# Substitutions in a nanobody against an MmcQ/YjbR family protein

The target is an MmcQ/YjbR family DNA-binding protein from Paenibacillus.

Target sequence: MNIAEARAIALALPGTEETDHGGKPSFRVNGKIFAIIQADGRTLTVKTTKEERALLASAKPETYGVPEGFAHLSYMHVRVETAEAGQVRELIEAAWGWVAPKKAVRAYFER

Starting nanobody, numbered sequentially: QVQLQESGGGLVQAGESLRLSCAASGGTFVIRIMGWFRQAPGKEREFVASIREYTKIVYAMDFVKGRFTISRDNSKNTLYLQMNSLKPEDTAVYYCAAGYIPRGFGSAEDYQYWGQGTQVTVSS

Predicted structure:
């Protein structure tokens, strides 16, 4: 998957707005960030849990990483070019699900 | 809408093994996570293990690590729990659960669909 495909997945999620975050594209619902495109244009940073991040970074360290200097925040770097498309979609949807209203999440997945 | 059907429970002796199955069917649904919970008599339901659809991430409680293996066959929409080296304290009703919000693992609130449960009894 390339970064443009990942961007399209994020923007298709209900209520998502793309805004600037420190010079980087960010994806938000009601002002809450769930994903950021990093400056290299190949890394997507997604909201997650520290437990999930630890497991993925251990299993596929070439793909999943801990943001340098931000290990205390529950975000994970994803190199989208080495990730499988279904995994990237699942992670973007999960990230969105953390910040979107529960009613919107239910409506999206039960459509 | 979504229906989950557990099977494979029963009565076994300590040290033996069982394999639980959970078949998912019915309607249009999106499943991103499946898991097992258990409830012993007089206790609260507790999380056992879960598995994600695409990343295949497994979350499992420490009390089952090394003994229980969770797996999923997406082509059959079937979840499995291989339970080895069973102990009397594993005696419980085991519930299959499925959810469309792939952000949780151990909270029952993250699972929208539940099976009826299958009894596992381990005698000493």
């Amino acid at each position: 998957m390339n970064i443009a495909e990942a961007r399209a997945i994020a923007l298709a999620l209900p209520g998502t707005e793309e805004t600037d975050h420190g010079g980087k594209p960010s994806f938000r619902v009601n002002g809450k960030i769930f994903a950021i495109i990093q400056a290299d244009g190949r890394t997507l940073t997604v909201k997650t849990t520290k437990e999930e991040r630890a497991l993925l970074a251990s299993a596929k360290p070439e793909t999943y990483g801990v943001p340098e200097g931000f290990a205390h925040l529950s975000y994970m770097h994803v190199r989208v070019e080495t990730a499988e498309a279904g995994q990237v979609r699942e992670l973007i949807e999960a990230a969105w699900g953390w910040v979107a209203p529960k009613k919107a999440v239910r409506a999206y997945f039960e459509r | 809408q979504v229906q989950l059907q557990e099977s494979g429970g029963g009565l076994v002796q300590a040290g033996e093994s069982l394999r639980l199955s959970c078949a998912a069917s019915g309607g249009t649904f999106v499943i991103r996570i499946m898991g097992w919970f258990r409830q012993a008599p007089g206790k609260e339901r507790e999380f056992v293990a879960s598995i994600r659809e695409y990343t295949k991430i497994v979350y499992a409680m420490d009390f089952v690590k090394g003994r229980f293996t969770i797996s999923r066959d997406n082509s059959k929409n079937t979840l499995y729990l291989q339970m080895n080296s069973l102990k009397p304290e594993d005696t419980a009703v085991y519930y299959c659960a499925a959810g469309y919000i792939p952000r949780g693992f151990g909270s029952a609130e993250d699972y929208q669909y539940w099976g009826q449960g299958t009894q596992v009894t381990v005698s000493s």

All structures and outcomes here are model predictions, not experimental results.

## R to P at position 103

With this CDR3 substitution, predicted binding holds steady, and the starting design remains the baseline. The binder's R103 packs against the target's W98, whereas proline only grazes it, suggesting that this contact contributes little here.

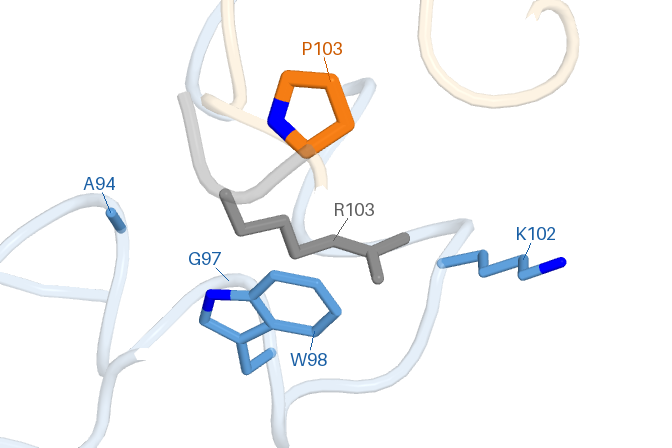
R to P at position 103, with the old side chain gray, the new one orange, and target residues including W98 blue. Only one of the repeated predictions is pictured each time, with dashes for its possible hydrogen bonds; the description keeps to bonds found in a majority of the models.

## T to D at position 28, E to D at 53, Y to K at 100, P to F at 102

This design is predicted to bind far more loosely, so the baseline stays. In CDR3, Y100 rests on the target's R106, F109 and E110, and P102 on its E90 and A94. Losing an aromatic ring and crowding the proline's site could both hurt, but the variant cannot be placed reliably.

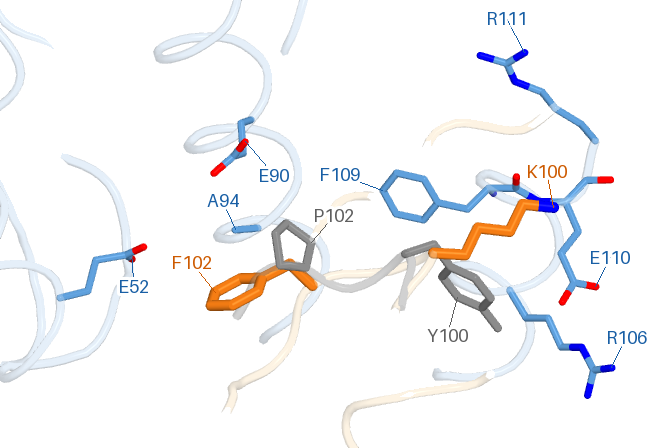
Y to K at 100 and P to F at 102, overlaid on the earlier pose near target A94 and F109.

## Y to H at position 54, T to V at 55, R to Y at 103

Predicted binding is impaired, and the baseline is kept. In CDR2, Y54 lies against the target's G86, Q87 and E90, and T55 against its L56 and Q87. A smaller ring and a lost hydroxyl may suit this partly polar patch poorly, though the new pose is uncertain.

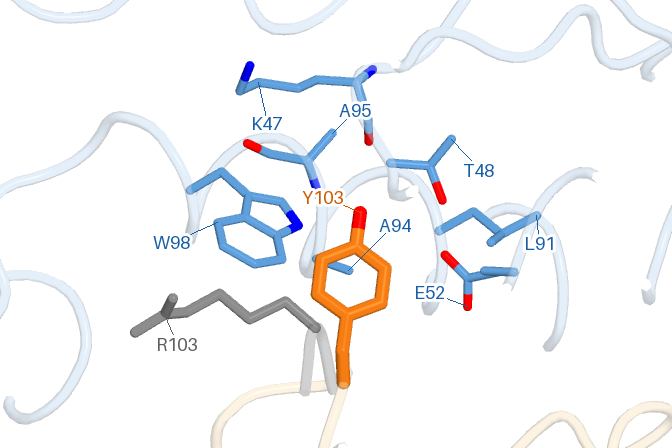
R to Y at 103, overlaid on the earlier pose near target A94 and W98.

## R to I at position 52, I to M at 57, R to K at 103

Computationally, this design compares unfavorably with the baseline and is dropped. The binder's R52, in CDR2, forms salt bridges with the target's E52 and E90, which isoleucine cannot do. That is a plausible cause, but no dependable pose emerges to check it.

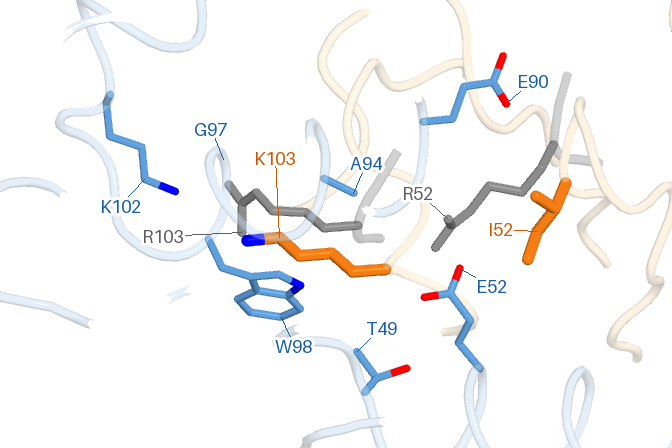
R to K at 103 and R to I at 52, near target W98, E52 and E90.

## V to S at position 30

The predicted affinity of this CDR1 variant comes out ahead, making it the new baseline. Valine barely reaches the target's F109, while serine packs against it. The smaller, unbranched side chain may let the loop settle closer.

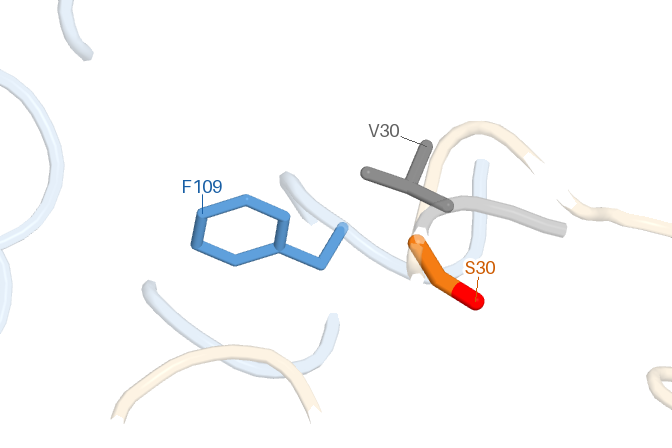
V to S at 30, beside target F109.

## S to P at position 30, R to I at 32, Y to L at 54, Y to Q at 59

After these substitutions, the binder is expected to bind much more loosely; the baseline stands. Isoleucine cannot keep R32's salt bridge to the target's E93, and the aromatic rings at binder positions 54 and 59 disappear. The pose is too uncertain to apportion blame.

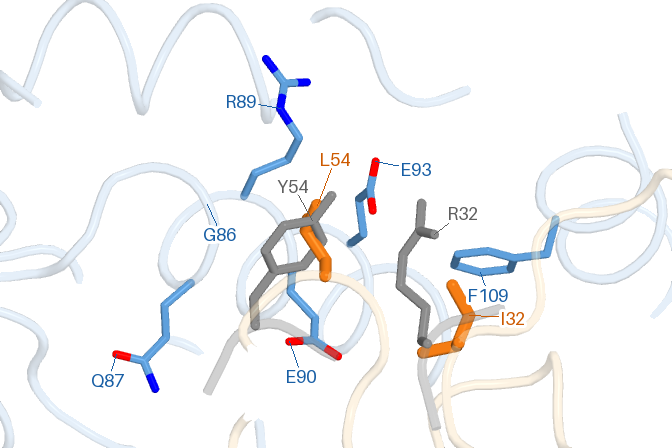
Y to L at 54 and R to I at 32, near target Q87, E90 and E93.

## R to K at position 103

Made alone, this substitution improves predicted binding and is carried forward. Arginine packs on the target's W98 and hydrogen-bonds to its G97 backbone. Lysine gives up both and sits near the target's like-charged K102, so local contacts do not explain the gain. Elsewhere, the binder's S30 trades packing on target F109 for a hydrogen bond to its backbone.

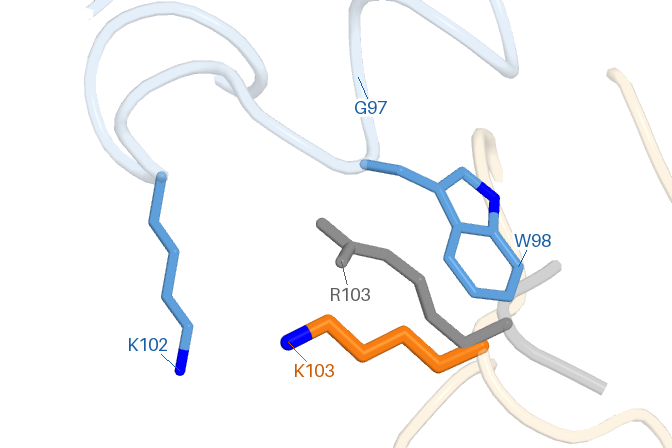
R to K at 103, near target G97, W98 and K102.

## S to F at position 30, Y to R at 100, Y to H at 113

This design is expected to bind far more loosely, leaving the baseline unchanged. Y100 packs against the target's V105, R106 and F109 and hydrogen-bonds to its E110; arginine only packs on E110. F30 loses serine's hydrogen bond, and H113 makes no lasting contact.

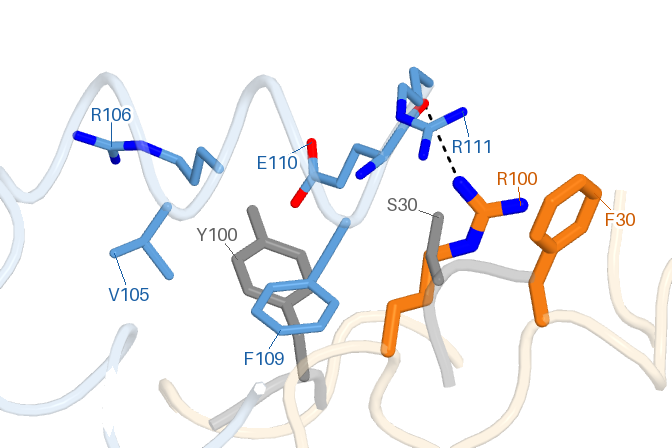
Y to R at 100 and S to F at 30, near target V105, F109 and R111.

## Q to D at position 112

Predicted binding is severely impaired, and the substitution is discarded. This CDR3 glutamine has no stable contact with the target, and the variant has no reliable pose. Contacts therefore offer no explanation, although an effect on loop shape is conceivable.

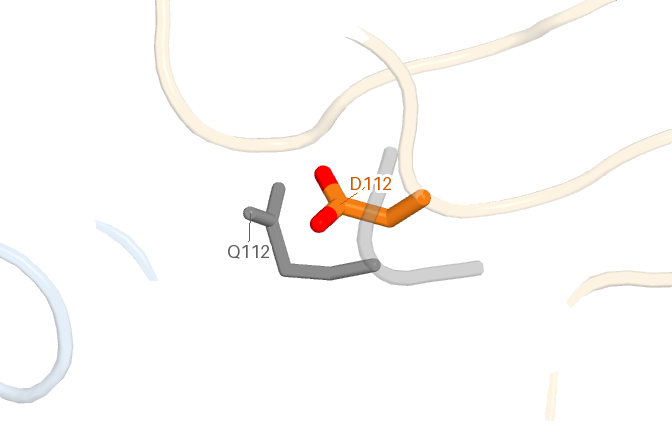
Q to D at 112, with no target residue close enough to draw.

## Y to R at position 100

In the model, this design compares very unfavorably with the baseline, which stays. Arginine again touches only the target's E110, while the binder's F29 loses its hold on target Y108 and R111. This substitution alone suffices for a large loss, suggesting that tyrosine's broad ring matters more than a charge complementary to E110.

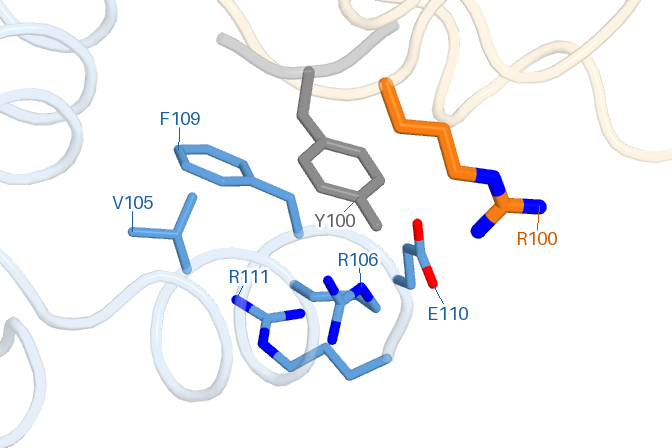
Y to R at 100, near target V105, R106, F109 and E110.

## F to I at position 29, Y to F at 54, Y to D at 100, Y to R at 113

Predicted affinity comes out far behind, and the baseline is retained. The rings of F29 and Y100, which cover the target's C-terminal end, are both removed. The result fits a need for aromatic packing there, but the pose is uncertain and the substitutions cannot be separated.

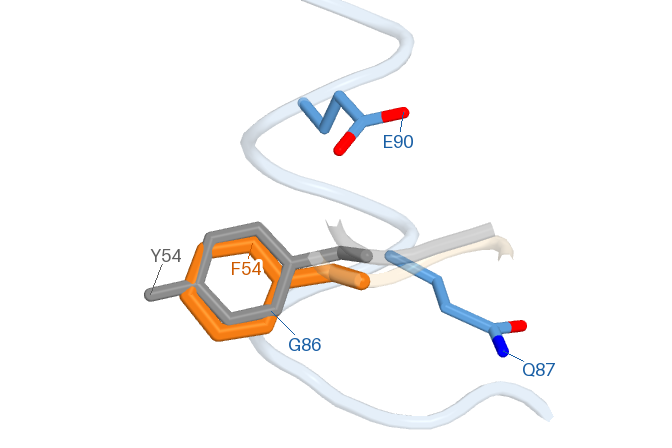
Y to F at 54, near target G86, Q87 and E90.

## I to F at position 101, E to D at 109, D to E at 110

After these CDR3 substitutions, the binder is predicted to bind more tightly and becomes the baseline. Its E110 forms a salt bridge with the target's K102, perhaps because glutamate reaches farther than aspartate. F101 keeps isoleucine's contact with target A94 but not with G97 or F109, and the binder's D109 stays out of contact. No substitution can be credited individually.

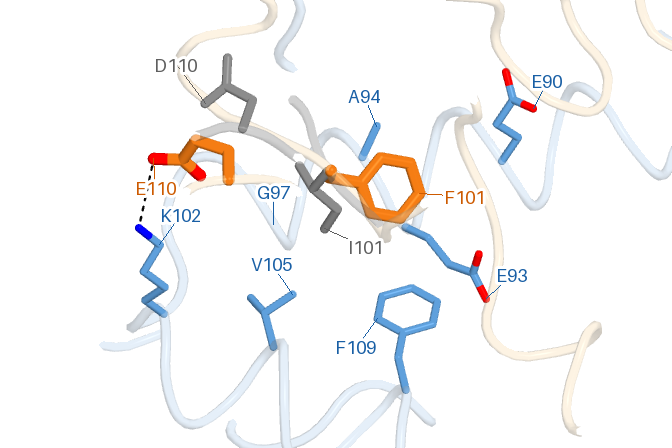
I to F at 101 and D to E at 110, near target A94 and K102.

## E to A at position 53, I to V at 57, G to R at 106

Predicted binding improves, and all three substitutions are carried forward. Alanine removes a negative charge beside the target's E90 while keeping the backbone hydrogen bond to it. The binder's new R106 forms a salt bridge with target E51, and V57 preserves packing on target E52 and L56. Better charge matching is a reasonable inference.

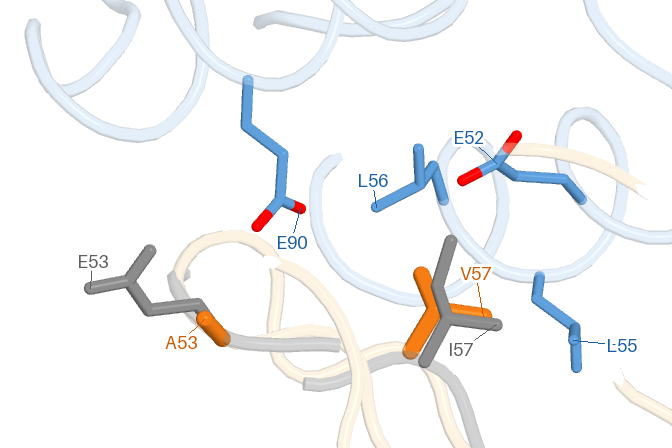
I to V at 57 and E to A at 53, near target E52, L56 and E90.

## A to P at position 53, T to S at 55, V to A at 57, F to L at 101

This design is predicted to bind much more loosely and is set aside. Proline, lacking a backbone NH, loses the hydrogen bond to the target's E90. The smaller side chains may also cost packing: S55 leaves target Q87 and L91 for L56, A57 loses target E52, and L101 loses target V105.

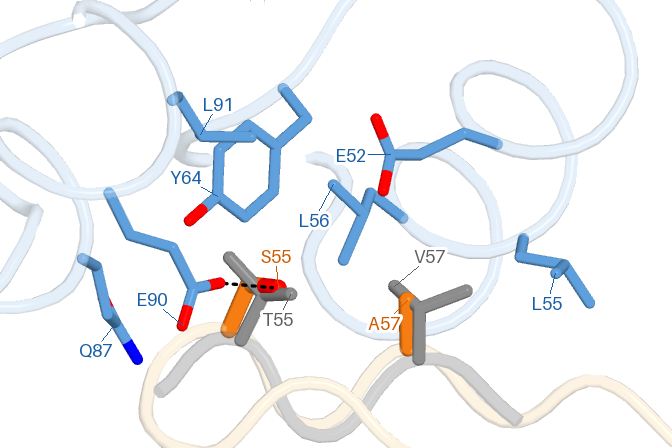
T to S at 55 and V to A at 57, near target L56, Q87 and L91.

## V to G at position 57, Y to L at 59, K to G at 103, R to G at 106

Modelled binding is greatly impaired, so the baseline holds. The glycines give up packing on the target's E52 and L56, most contact with its W98, and the salt bridge to its E51. L59 touches target L55 instead of E51. The pose shifts, perhaps because so many supports vanish together.

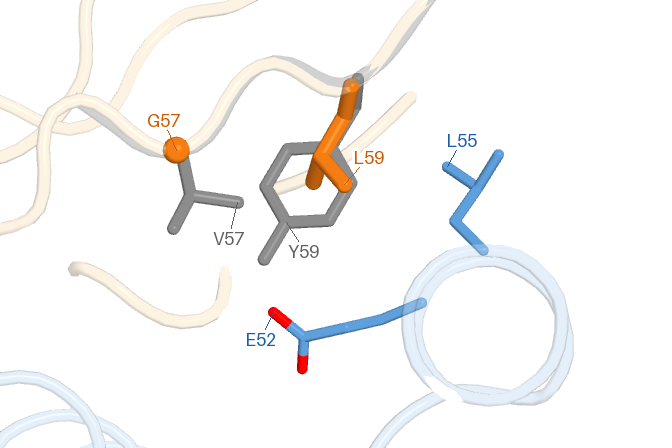
Y to L at 59 and V to G at 57, near target E52 and L55, with the old binder overlaid on the new pose.

## F to Q at position 29, R to L at 32, A to K at 53, R to H at 106

Computationally, this design falls far short of the baseline and is dropped. Q29 loses phenylalanine's packing on the target's Y108 and F109, while L32 and H106 lose the salt bridges to its E93 and E51. K53 keeps the backbone hydrogen bond to target E90, so the other changes seem likelier causes.

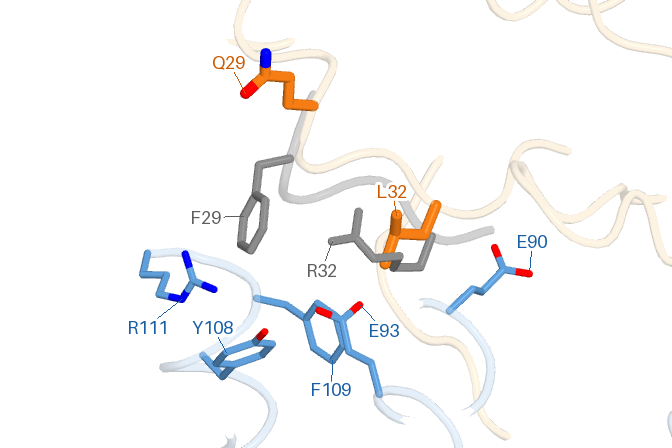
R to L at 32 and F to Q at 29, near target E93, Y108 and F109.

## R to K at position 52, K to R at 56, G to N at 104, F to P at 105

Predicted affinity comes out ahead, and these substitutions are kept. K52 preserves the salt bridge to the target's E52 and packing on its E90; the other new residues make no stable target contact. The binder's F101 moves off target K102 and onto A94, G97 and W98, possibly because CDR3 is reshaped, though no single cause is isolated.

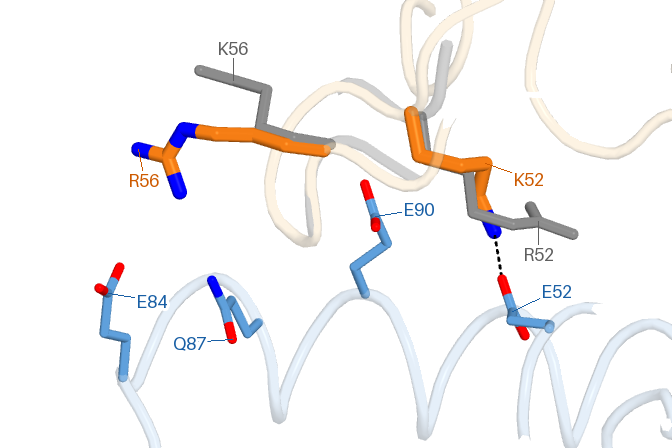
R to K at 52 and K to R at 56, near target E52, Q87 and E90.

## What this target wants from a binder

The last design is the best overall, with a confidently modelled interface and far better predicted binding than the start.

Final sequence: QVQLQESGGGLVQAGESLRLSCAASGGTFSIRIMGWFRQAPGKEREFVASIKAYTRVVYAMDFVKGRFTISRDNSKNTLYLQMNSLKPEDTAVYYCAAGYFPKNPRSADEYQYWGQGTQVTVSS

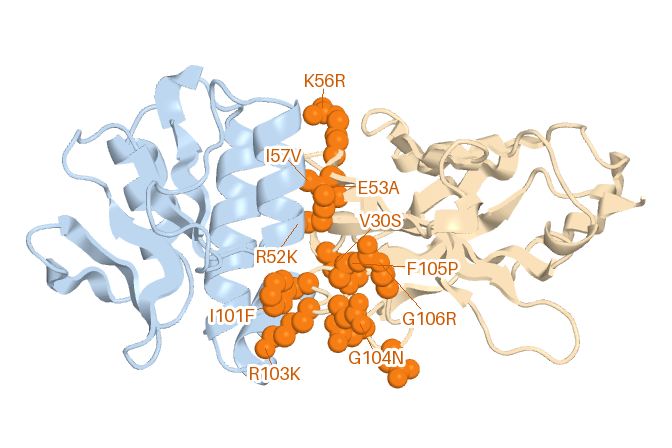
The final complex, with the target pale blue, the binder pale orange, and side chains that differ from the start as orange spheres.

The predictions favor positive side chains at binder positions 32, 52 and 106, facing the target's helical glutamates E93, E52 and E51. They favor aromatic rings on the target's nonpolar surfaces: F29 on Y108 and F109, F101 on A94 and W98, and Y100 on V105 and F109. Of these, only Y100 is tested alone.

In CDR2, the favored designs hydrogen-bond to target E90 through the backbone of A53, Y54 and T55, and place V57 against target L55 and L56. Serine at binder position 30 and lysine at 103 each improve predicted binding on their own.

The predictions disfavor arginine at binder position 100 and aspartate at 112, even though the glutamine there makes no stable contact. With less certainty, they also argue against proline at 53, removing the salt bridges, and cutting packing residues down to glycine.